The target is a Mor transcription activator domain-containing protein from Burkholderia: MINVEMEGIGGAVVRVLRGLSRLDLAVVIAAALPSGHPSSIRRAAIELIAAFALPAKLVKRVESGLARRLIARHFGGRIDYKELGEIYDLDPSNVRRRARLVSDAIELEERATWDRLASLLHDVGALPIGTHLARGT

The starting design is a 71-residue minibinder with three helices: MEKFKSVEDLYDFPREVFPDFEDEFKEIIIALLLAIKRVINEILKKNGFSEEERKKKTKYLSDLIKEVKKQ

Predicted complex (target, then binder):
Amino acid sequence: MINVEMEGIGGAVVRVLRGLSRLDLAVVIAAALPSGHPSSIRRAAIELIAAFALPAKLVKRVESGLARRLIARHFGGRIDYKELGEIYDLDPSNVRRRARLVSDAIELEERATWDRLASLLHDVGALPIGTHLARGT
Amino acid sequence: MEKFKSVEDLYDFPREVFPDFEDEFKEIIIALLLAIKRVINEILKKNGFSEEERKKKTKYLSDLIKEVKKQ
Repeated sequence: MINVEMEGIGGAVVRVLRGLSRLDLAVVIAAALPSGHPSSIRRAAIELIAAFALPAKLVKRVESGLARRLIARHFGGRIDYKELGEIYDLDPSNVRRRARLVSDAIELEERATWDRLASLLHDVGALPIGTHLARGT
Repeated sequence: MEKFKSVEDLYDFPREVFPDFEDEFKEIIIALLLAIKRVINEILKKNGFSEEERKKKTKYLSDLIKEVKKQ
């Protein structure tokens, strides 16, 4: 049962979620679900991130399957550079360098996503730092 | 604020972006609400709020998460 107080809070949360871009939503989903979580939506979110968060020159240099694996591991996995090197026929040091490039790009997008989420929360009055209702008395 | 009719209103935008995952939305909404709670908690921590104060100020999200879990 939704009470009156929860109706207001729920409305604010709905507005926050709708304020996110599709990429922002994908980043939050990938970050919020634990690594190894059996979720096909987490995989779909990672594919959206791979399609839209990586710079074009990085996409040209990193095979798409490897890029998706590196993004998945960025969000909660360990990177086994030897294992990935065997799969993609690369030296482990080459895999490490590519992982760093991918993670750098994702970290930039991730920080932007969290900043936008914080800004949305502020804008709807959902941040309980200085929010009060005393003005209306 | 606009009226929030049910917890299913939380699903609208995630469903728009990822339409083929209906069976997963309850879990995803809980994960999204936990992420929002984490963001608010970090902001409160940076502003000097104690753990007890942070729990109090984020309780509304905990209650919303409970309501989602009832679905």

The site is mostly helical and hydrophobic. It runs from target Val13, Leu17 and Leu25 to Ile29 and Ile41 in one direction, and to Trp114 and Leu121 in another, with polar partners at target Arg18 and Ser39. Every structure and outcome here is computed, not measured. Changes are always to the binder, and each trial starts from the running best.

Problem: Binder Ile43, in helix 2, rests against target Leu127 and Ile129. True or false: I43V weakens predicted binding.

Solution: False; predicted binding barely shifts, and the starting design stays. Valine reaches both partners, so the extra carbon seems dispensable.

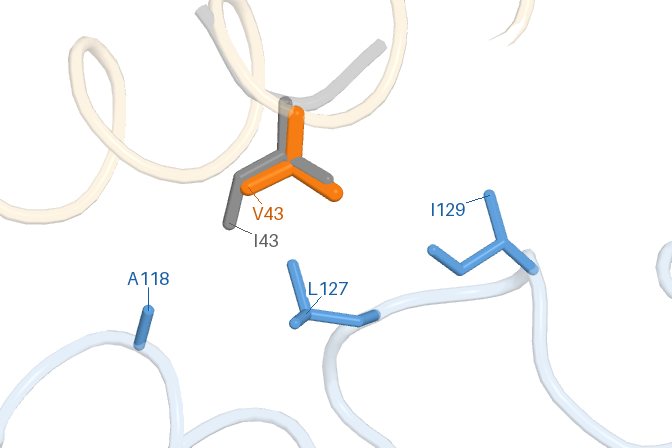
I43V beside target Ala118, Leu127 and Ile129, with the old side chain gray, the new one orange and target residues blue. Throughout, dashed lines are the polar contacts of just the one model drawn; only those that persist from model to model count as bonds in the text.

Problem: In helix 3, binder Lys57 touches target Pro128 and hydrogen-bonds to its backbone. Binder Tyr60 meets target Ile9 and hydrogen-bonds to the backbone of target Ala126. What is the expected outcome of K57R+Y60L?

Solution: Probably improved binding, and this becomes the running best. Arg57 stays against target Pro128, while Leu60 contacts target Glu5 and Ile9. Both hydrogen bonds disappear, but binder Glu2 gains target Val14 and binder Leu33 gains target Val13. Better overall packing may be the reason, though neither change can be credited alone.

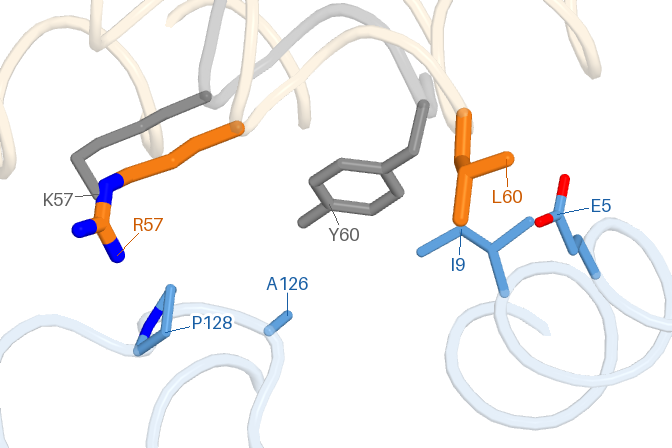
K57R+Y60L with target Glu5, Ile9, Ala126 and Pro128.

Problem: Binder Glu2 lies against target Val14 and Arg15. How does E2Y stack up against the running best?

Solution: Roughly level in predicted binding, so it is not kept. Tyrosine holds both contacts and adds target Arg18, suggesting that extra contact at this end of the chain is worth little.

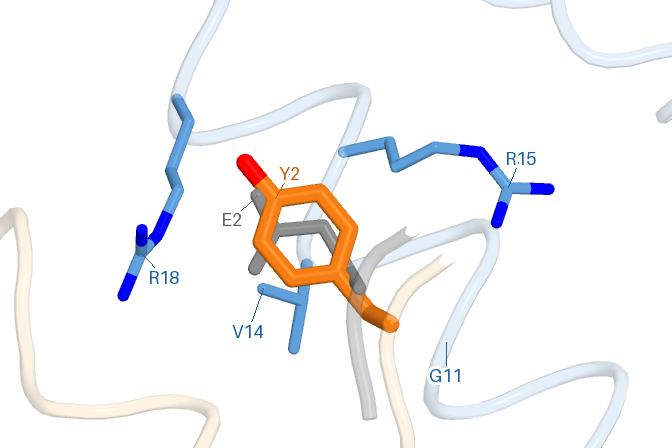
E2Y with target Gly11, Val14, Arg15 and Arg18.

Problem: Binder Phe18, in the loop after helix 1, nestles among target Leu25, Ala26, Ile29, Ile41, Ala44, Ala45 and Leu48. Is F18W a neutral change?

Solution: No, it is predicted to be highly detrimental and is dropped. The variant cannot be placed reliably on the target. Tryptophan's double ring is probably too bulky for this hydrophobic pocket.

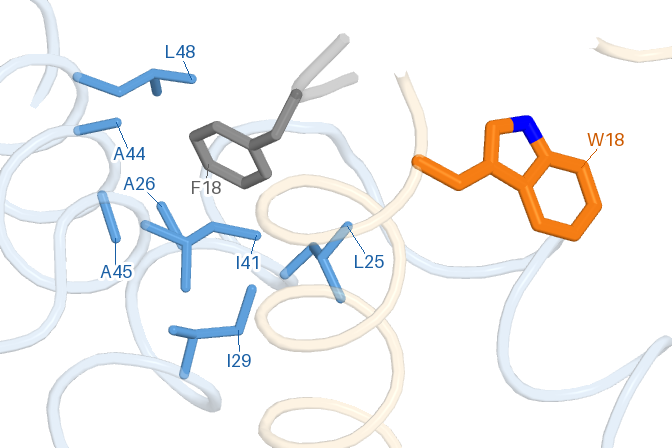
F18W laid onto the earlier design's pose, with target residues including Leu25, Ile29, Ile41 and Leu48.

Problem: Binder Phe13, in helix 1, contacts target Leu17, Arg18, Leu20 and Leu25. Can you help me understand how F13N affects recognition of the target?

Solution: Predicted recognition suffers badly, so Phe13 stays. Asparagine finds no lasting partner, and the binder shifts. A small polar amide presumably cannot cover the target's leucines as the ring does.

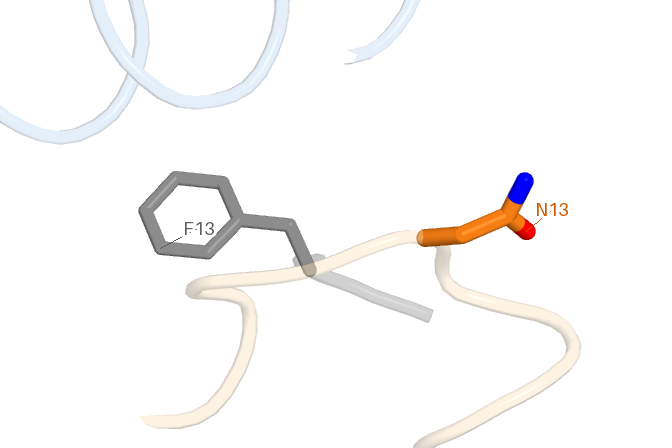
F13N, with the old binder laid onto the new pose.

Problem: Binder Asp9 grazes target Val14, while binder Leu32, in helix 2, sits on target Leu25 and Val28. True or false: D9E+L32Q weakens predicted binding.

Solution: True, predicted binding is far weaker, and both are dropped. Glu9 still only grazes target Val14, and Gln32 lies against target Leu17 and Leu25. Burying an amide among leucines is the likelier cost, though the pair leaves that unproven.

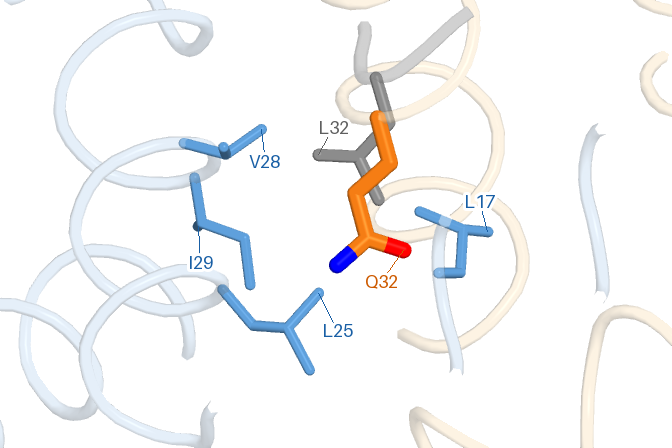
L32Q with target Leu17, Leu25, Val28 and Ile29.

Problem: Binder Asp12, in helix 1, just brushes target Arg18. What is the expected outcome of D12Q?

Solution: Probably unchanged binding, so Asp12 remains. Glutamine forms a hydrogen bond to target Arg18, which may merely compensate for losing a negative charge near the arginine.

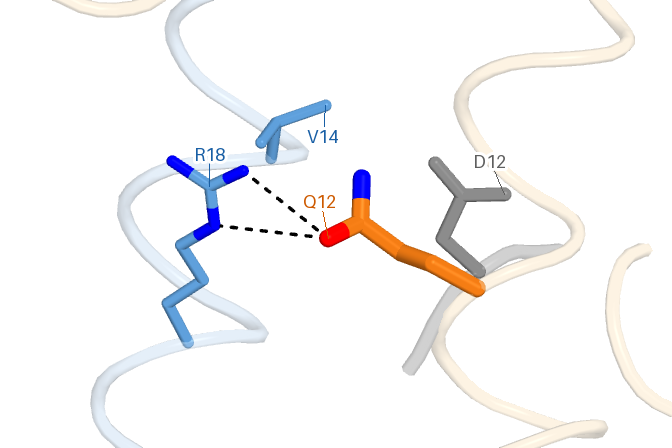
D12Q with target Val14 and Arg18.

Problem: Binder Val17, in helix 1, touches target Arg22 and Leu25, and binder Ile40, in helix 2, touches target Leu121 and Leu127. How does V17E+I40P compare with the running best?

Solution: Far behind in predicted binding, and it is discarded. The binder moves, leaving Glu17 without a stable contact and Pro40 against target Trp114. Proline may distort the helix, and glutamate is a poor partner for leucine; either could be responsible.

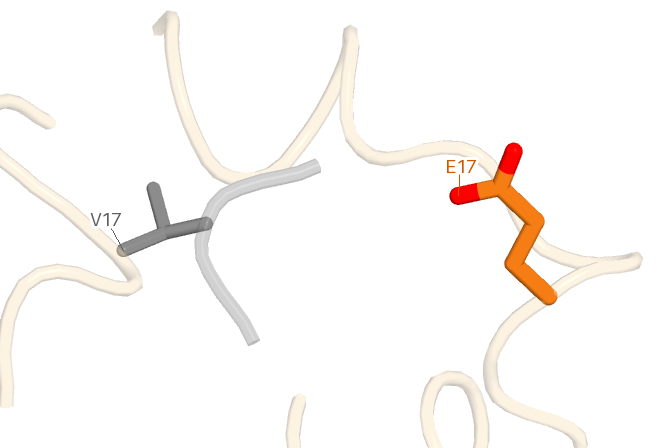
V17E, with the old binder laid onto the new pose.

Problem: In the running best, binder Ile43 contacts target Ala118 and Leu127. Is I43L neutral for binding?

Solution: Yes, it is predicted to be neutral and is not adopted. Leucine keeps the same partners, so the exact branching appears unimportant.

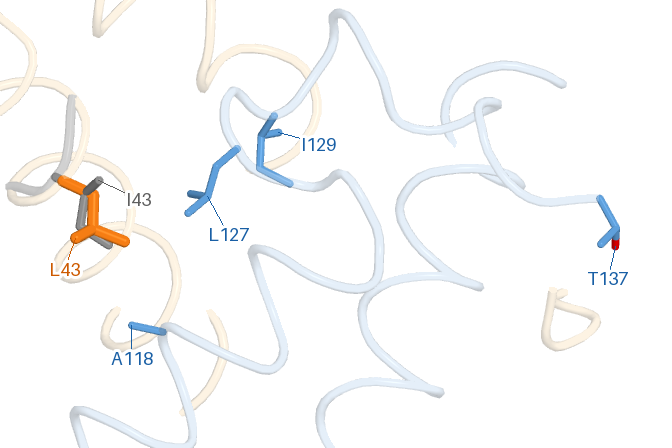
I43L with target Ala118, Leu127, Ile129 and Thr137.

Problem: Binder Glu2 touches target Val14 and Arg15, while binder Ala35, in helix 2, skims target Val28, Ala32 and Trp114. What does E2Q+A35W do to recognition?

Solution: Modelled recognition suffers greatly, and neither is kept. Gln2 meets target Gly11 and Arg15, and Trp35 presses on target Val28, Ala32 and Leu117. Binder Val39 loses target Ala118 and gains target Leu117. The large ring may crowd a close approach between helices, although its effect is not isolated.

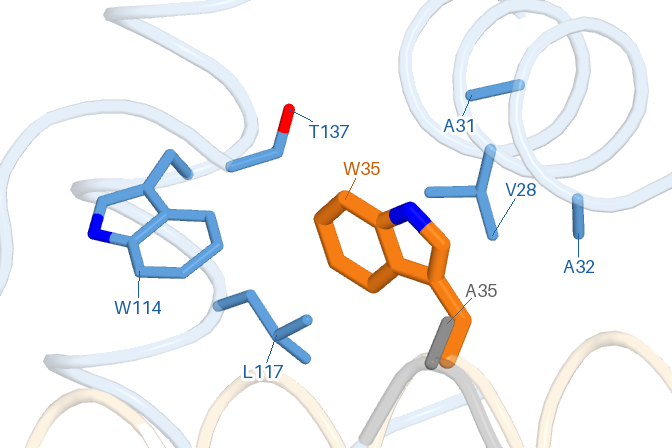
A35W with target residues including Val28, Ala32, Trp114 and Leu117.

Problem: Binder Asp12 has only its glancing contact with target Arg18. True or false: D12F weakens predicted binding.

Solution: True, predicted binding is weaker, so Asp12 stays. Phenylalanine finds no consistent partner. Binder Phe13 also loses target Leu20, and binder Phe18 loses target Leu25 and Ala26, so the new ring may unsettle nearby packing.

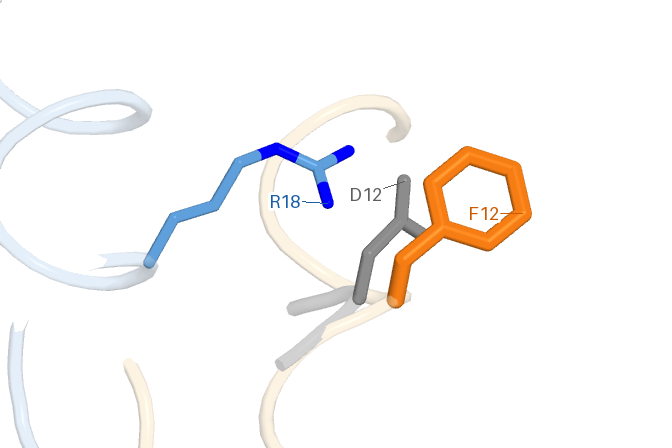
D12F with target Arg18.

Problem: Binder Phe49, in the loop after helix 2, leans on target Ile129. What is the expected outcome of F49M?

Solution: Probably unchanged binding, and the running best stands. Methionine does not hold the contact, which suggests that it contributes little.

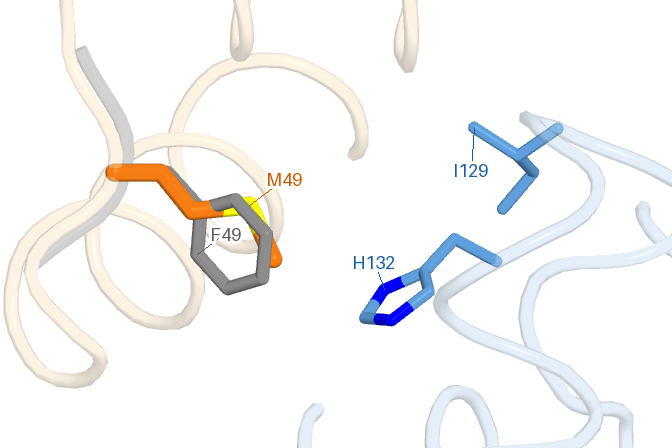
F49M with target Ile129 and His132.

Problem: Binder Ile43 sits against target Ala118 and Leu127. How does I43V stack up now that K57R+Y60L is in place?

Solution: Roughly level in the prediction, and it is not kept. Valine touches target Leu127 and Ile129, apparently an even trade of hydrophobic contacts.

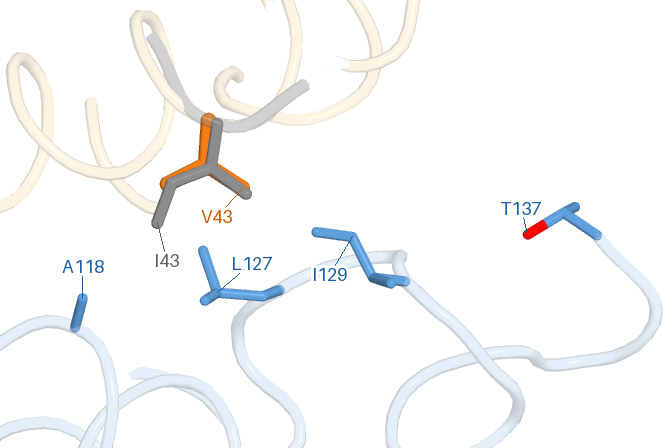
I43V with target Ala118, Leu127, Ile129 and Thr137.

Problem: In helix 1, binder Leu10 contacts target Val13, and binder Glu16 forms a salt bridge with target Arg18. Is L10E+E16W neutral?

Solution: No, it is predicted to be very detrimental and is dropped. Neither new residue keeps hold of the target, and the binder repositions. Losing the hydrophobic contact, the charge pair or both could explain this.

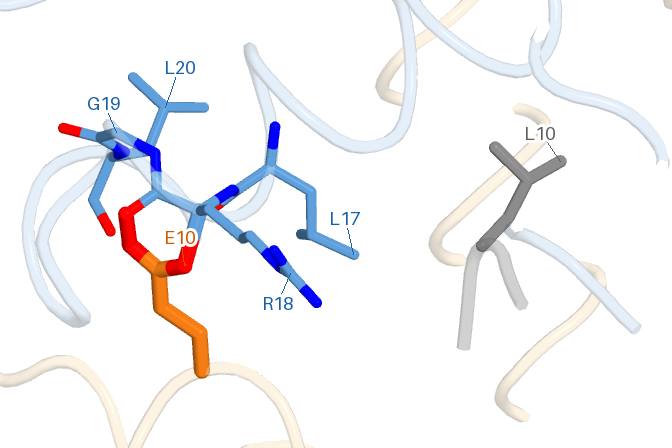
L10E, with the old binder laid onto the new pose, near target Leu17, Arg18, Gly19 and Leu20.

Problem: Binder Phe18 occupies the pocket that includes target Leu25, Ile29, Ile41 and Leu48. How might F18Y affect recognition?

Solution: Predicted recognition improves, and F18Y joins K57R+Y60L in the running best. Tyrosine contacts only target Ile29 and Ile41, and the binder shifts. Binder Leu10 gains target Gly10, and binder Leu32 and Ile36 gain target Leu17, while binder Glu2 and Phe4 lose contacts. The added hydroxyl may favor a seating that packs better elsewhere, since the tyrosine's own contacts do not explain the gain.

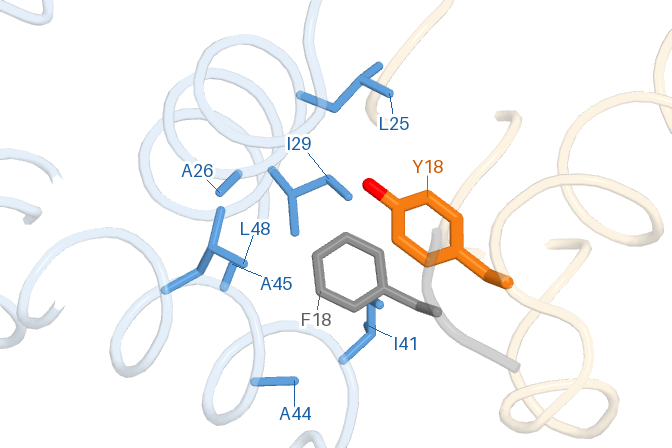
F18Y with target residues including Leu25, Ile29, Ile41 and Leu48.

Problem: Binder Leu44, in helix 2, scarcely reaches target Thr131, and binder Leu64, in helix 3, rests on target Ile9. What is the expected outcome of L44Q+L64Y?

Solution: Probably much diminished binding, so both leucines stay. Gln44 has no settled contact, Tyr64 still meets target Ile9, and the binder shifts, separating its Phe13 from target Leu25 and its Ile36 from target Leu17. The local contacts explain little; perhaps one or both leucines support the binder's own fold.

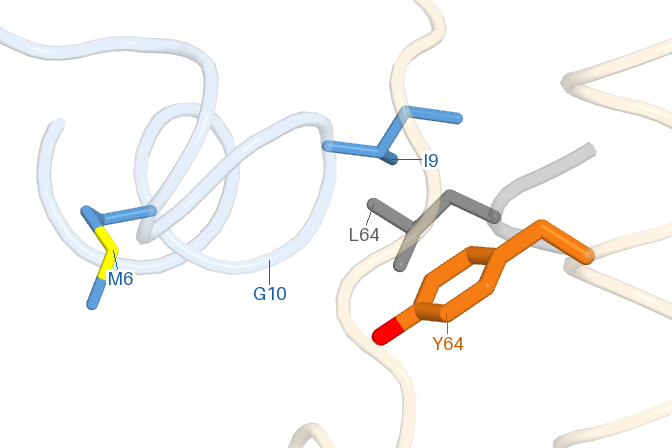
L64Y with target Met6, Ile9 and Gly10.

Problem: Binder Leu32 now lies against target Leu17 and Val28. How does L32D compare with the running best?

Solution: Far behind in predicted binding, and it is rejected. No dependable bound arrangement emerges. Burying a charge on this hydrophobic surface is likely costly, consistent with the earlier pair containing L32Q.

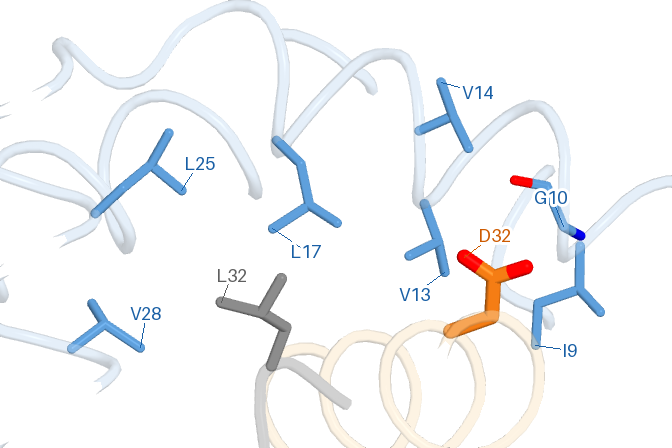
L32D laid onto the earlier design's pose, with target residues including Val13, Leu17, Leu25 and Val28.

Problem: Binder Glu2 brushes target Glu7, and binder Tyr18 contacts target Ile29 and Ile41. Is E2K+Y18F neutral?

Solution: No, it is predicted to be detrimental, and the running best holds. Lys2 has no persistent partner, while Phe18 regains its broad pocket contacts and binder Leu10 loses target Gly10. Undoing F18Y plausibly explains the decline, though E2K may contribute.

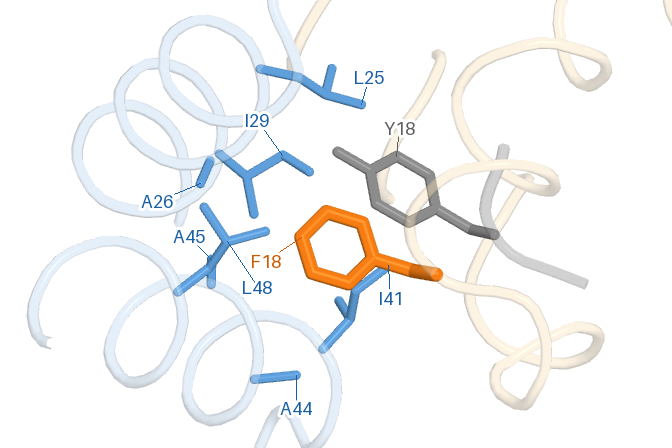
Y18F with target residues including Leu25, Ile29, Ile41 and Leu48.

Problem: Binder Ile43 now touches target Ala118, His122 and Leu133. What does I43V do to recognition in this setting?

Solution: Predicted recognition looks essentially the same, so Ile43 stays. The binder shifts and valine meets target Leu127 instead. This patch seems to accept several packing arrangements.

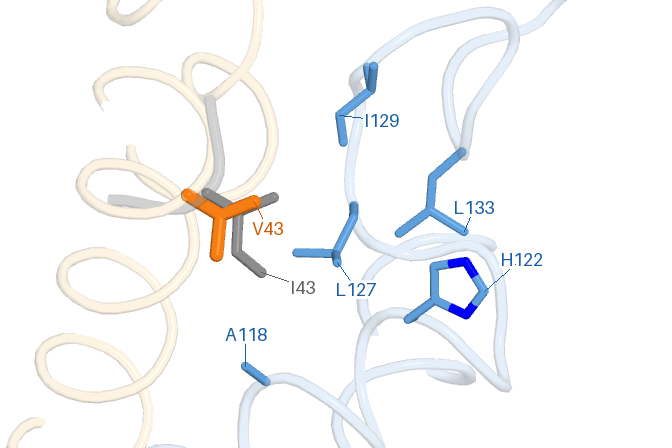
I43V with target Ala118, His122, Leu127, Ile129 and Leu133.

The best design overall carries F18Y+K57R+Y60L, has a confidently modelled interface and is predicted to bind far better than the start: MEKFKSVEDLYDFPREVYPDFEDEFKEIIIALLLAIKRVINEILKKNGFSEEERKKRTKLLSDLIKEVKKQ

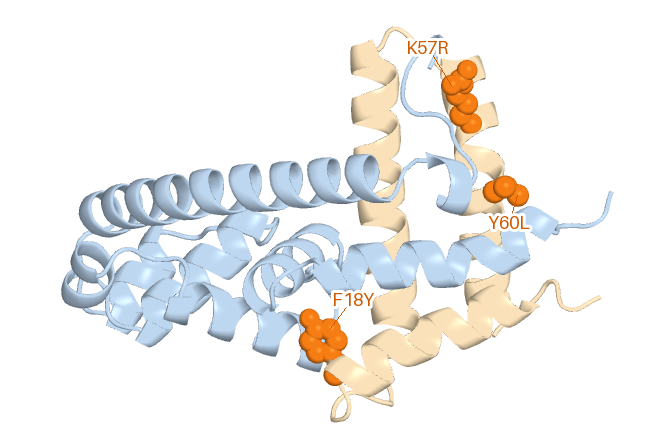
The final complex, with the target pale blue, the binder pale orange and the side chains changed by F18Y+K57R+Y60L as orange spheres.

The predictions favor a broad hydrophobic face with polar contacts at its edge. Binder Phe13 covers target Val14, Leu17 and Leu25, and binder Leu32 meets target Leu17 and Val28; single changes argue for keeping both nonpolar. At binder position 18, beside target Ile29 and Ile41, tyrosine is preferred to phenylalanine, and tryptophan fares far worse. Binder Arg57 and Leu60 are favored as a pair.

Binder Ile36 and Val39 extend the face over target Leu117 and Leu121, and binder Glu24 hydrogen-bonds around target Ser39, though no trial tests them. Paired changes give more tentative support for keeping binder Leu10, Val17, Ile40, Leu44 and Leu64 aliphatic, Ala35 small, and Glu16 acidic opposite target Arg18.

There is room for valine or leucine at binder position 43, tyrosine at 2, glutamine at 12 and methionine at 49, with no predicted gain. The predictions disfavor polar or charged groups in the hydrophobic face, phenylalanine at 12, oversized rings in tight spaces and, probably, proline within helix 2.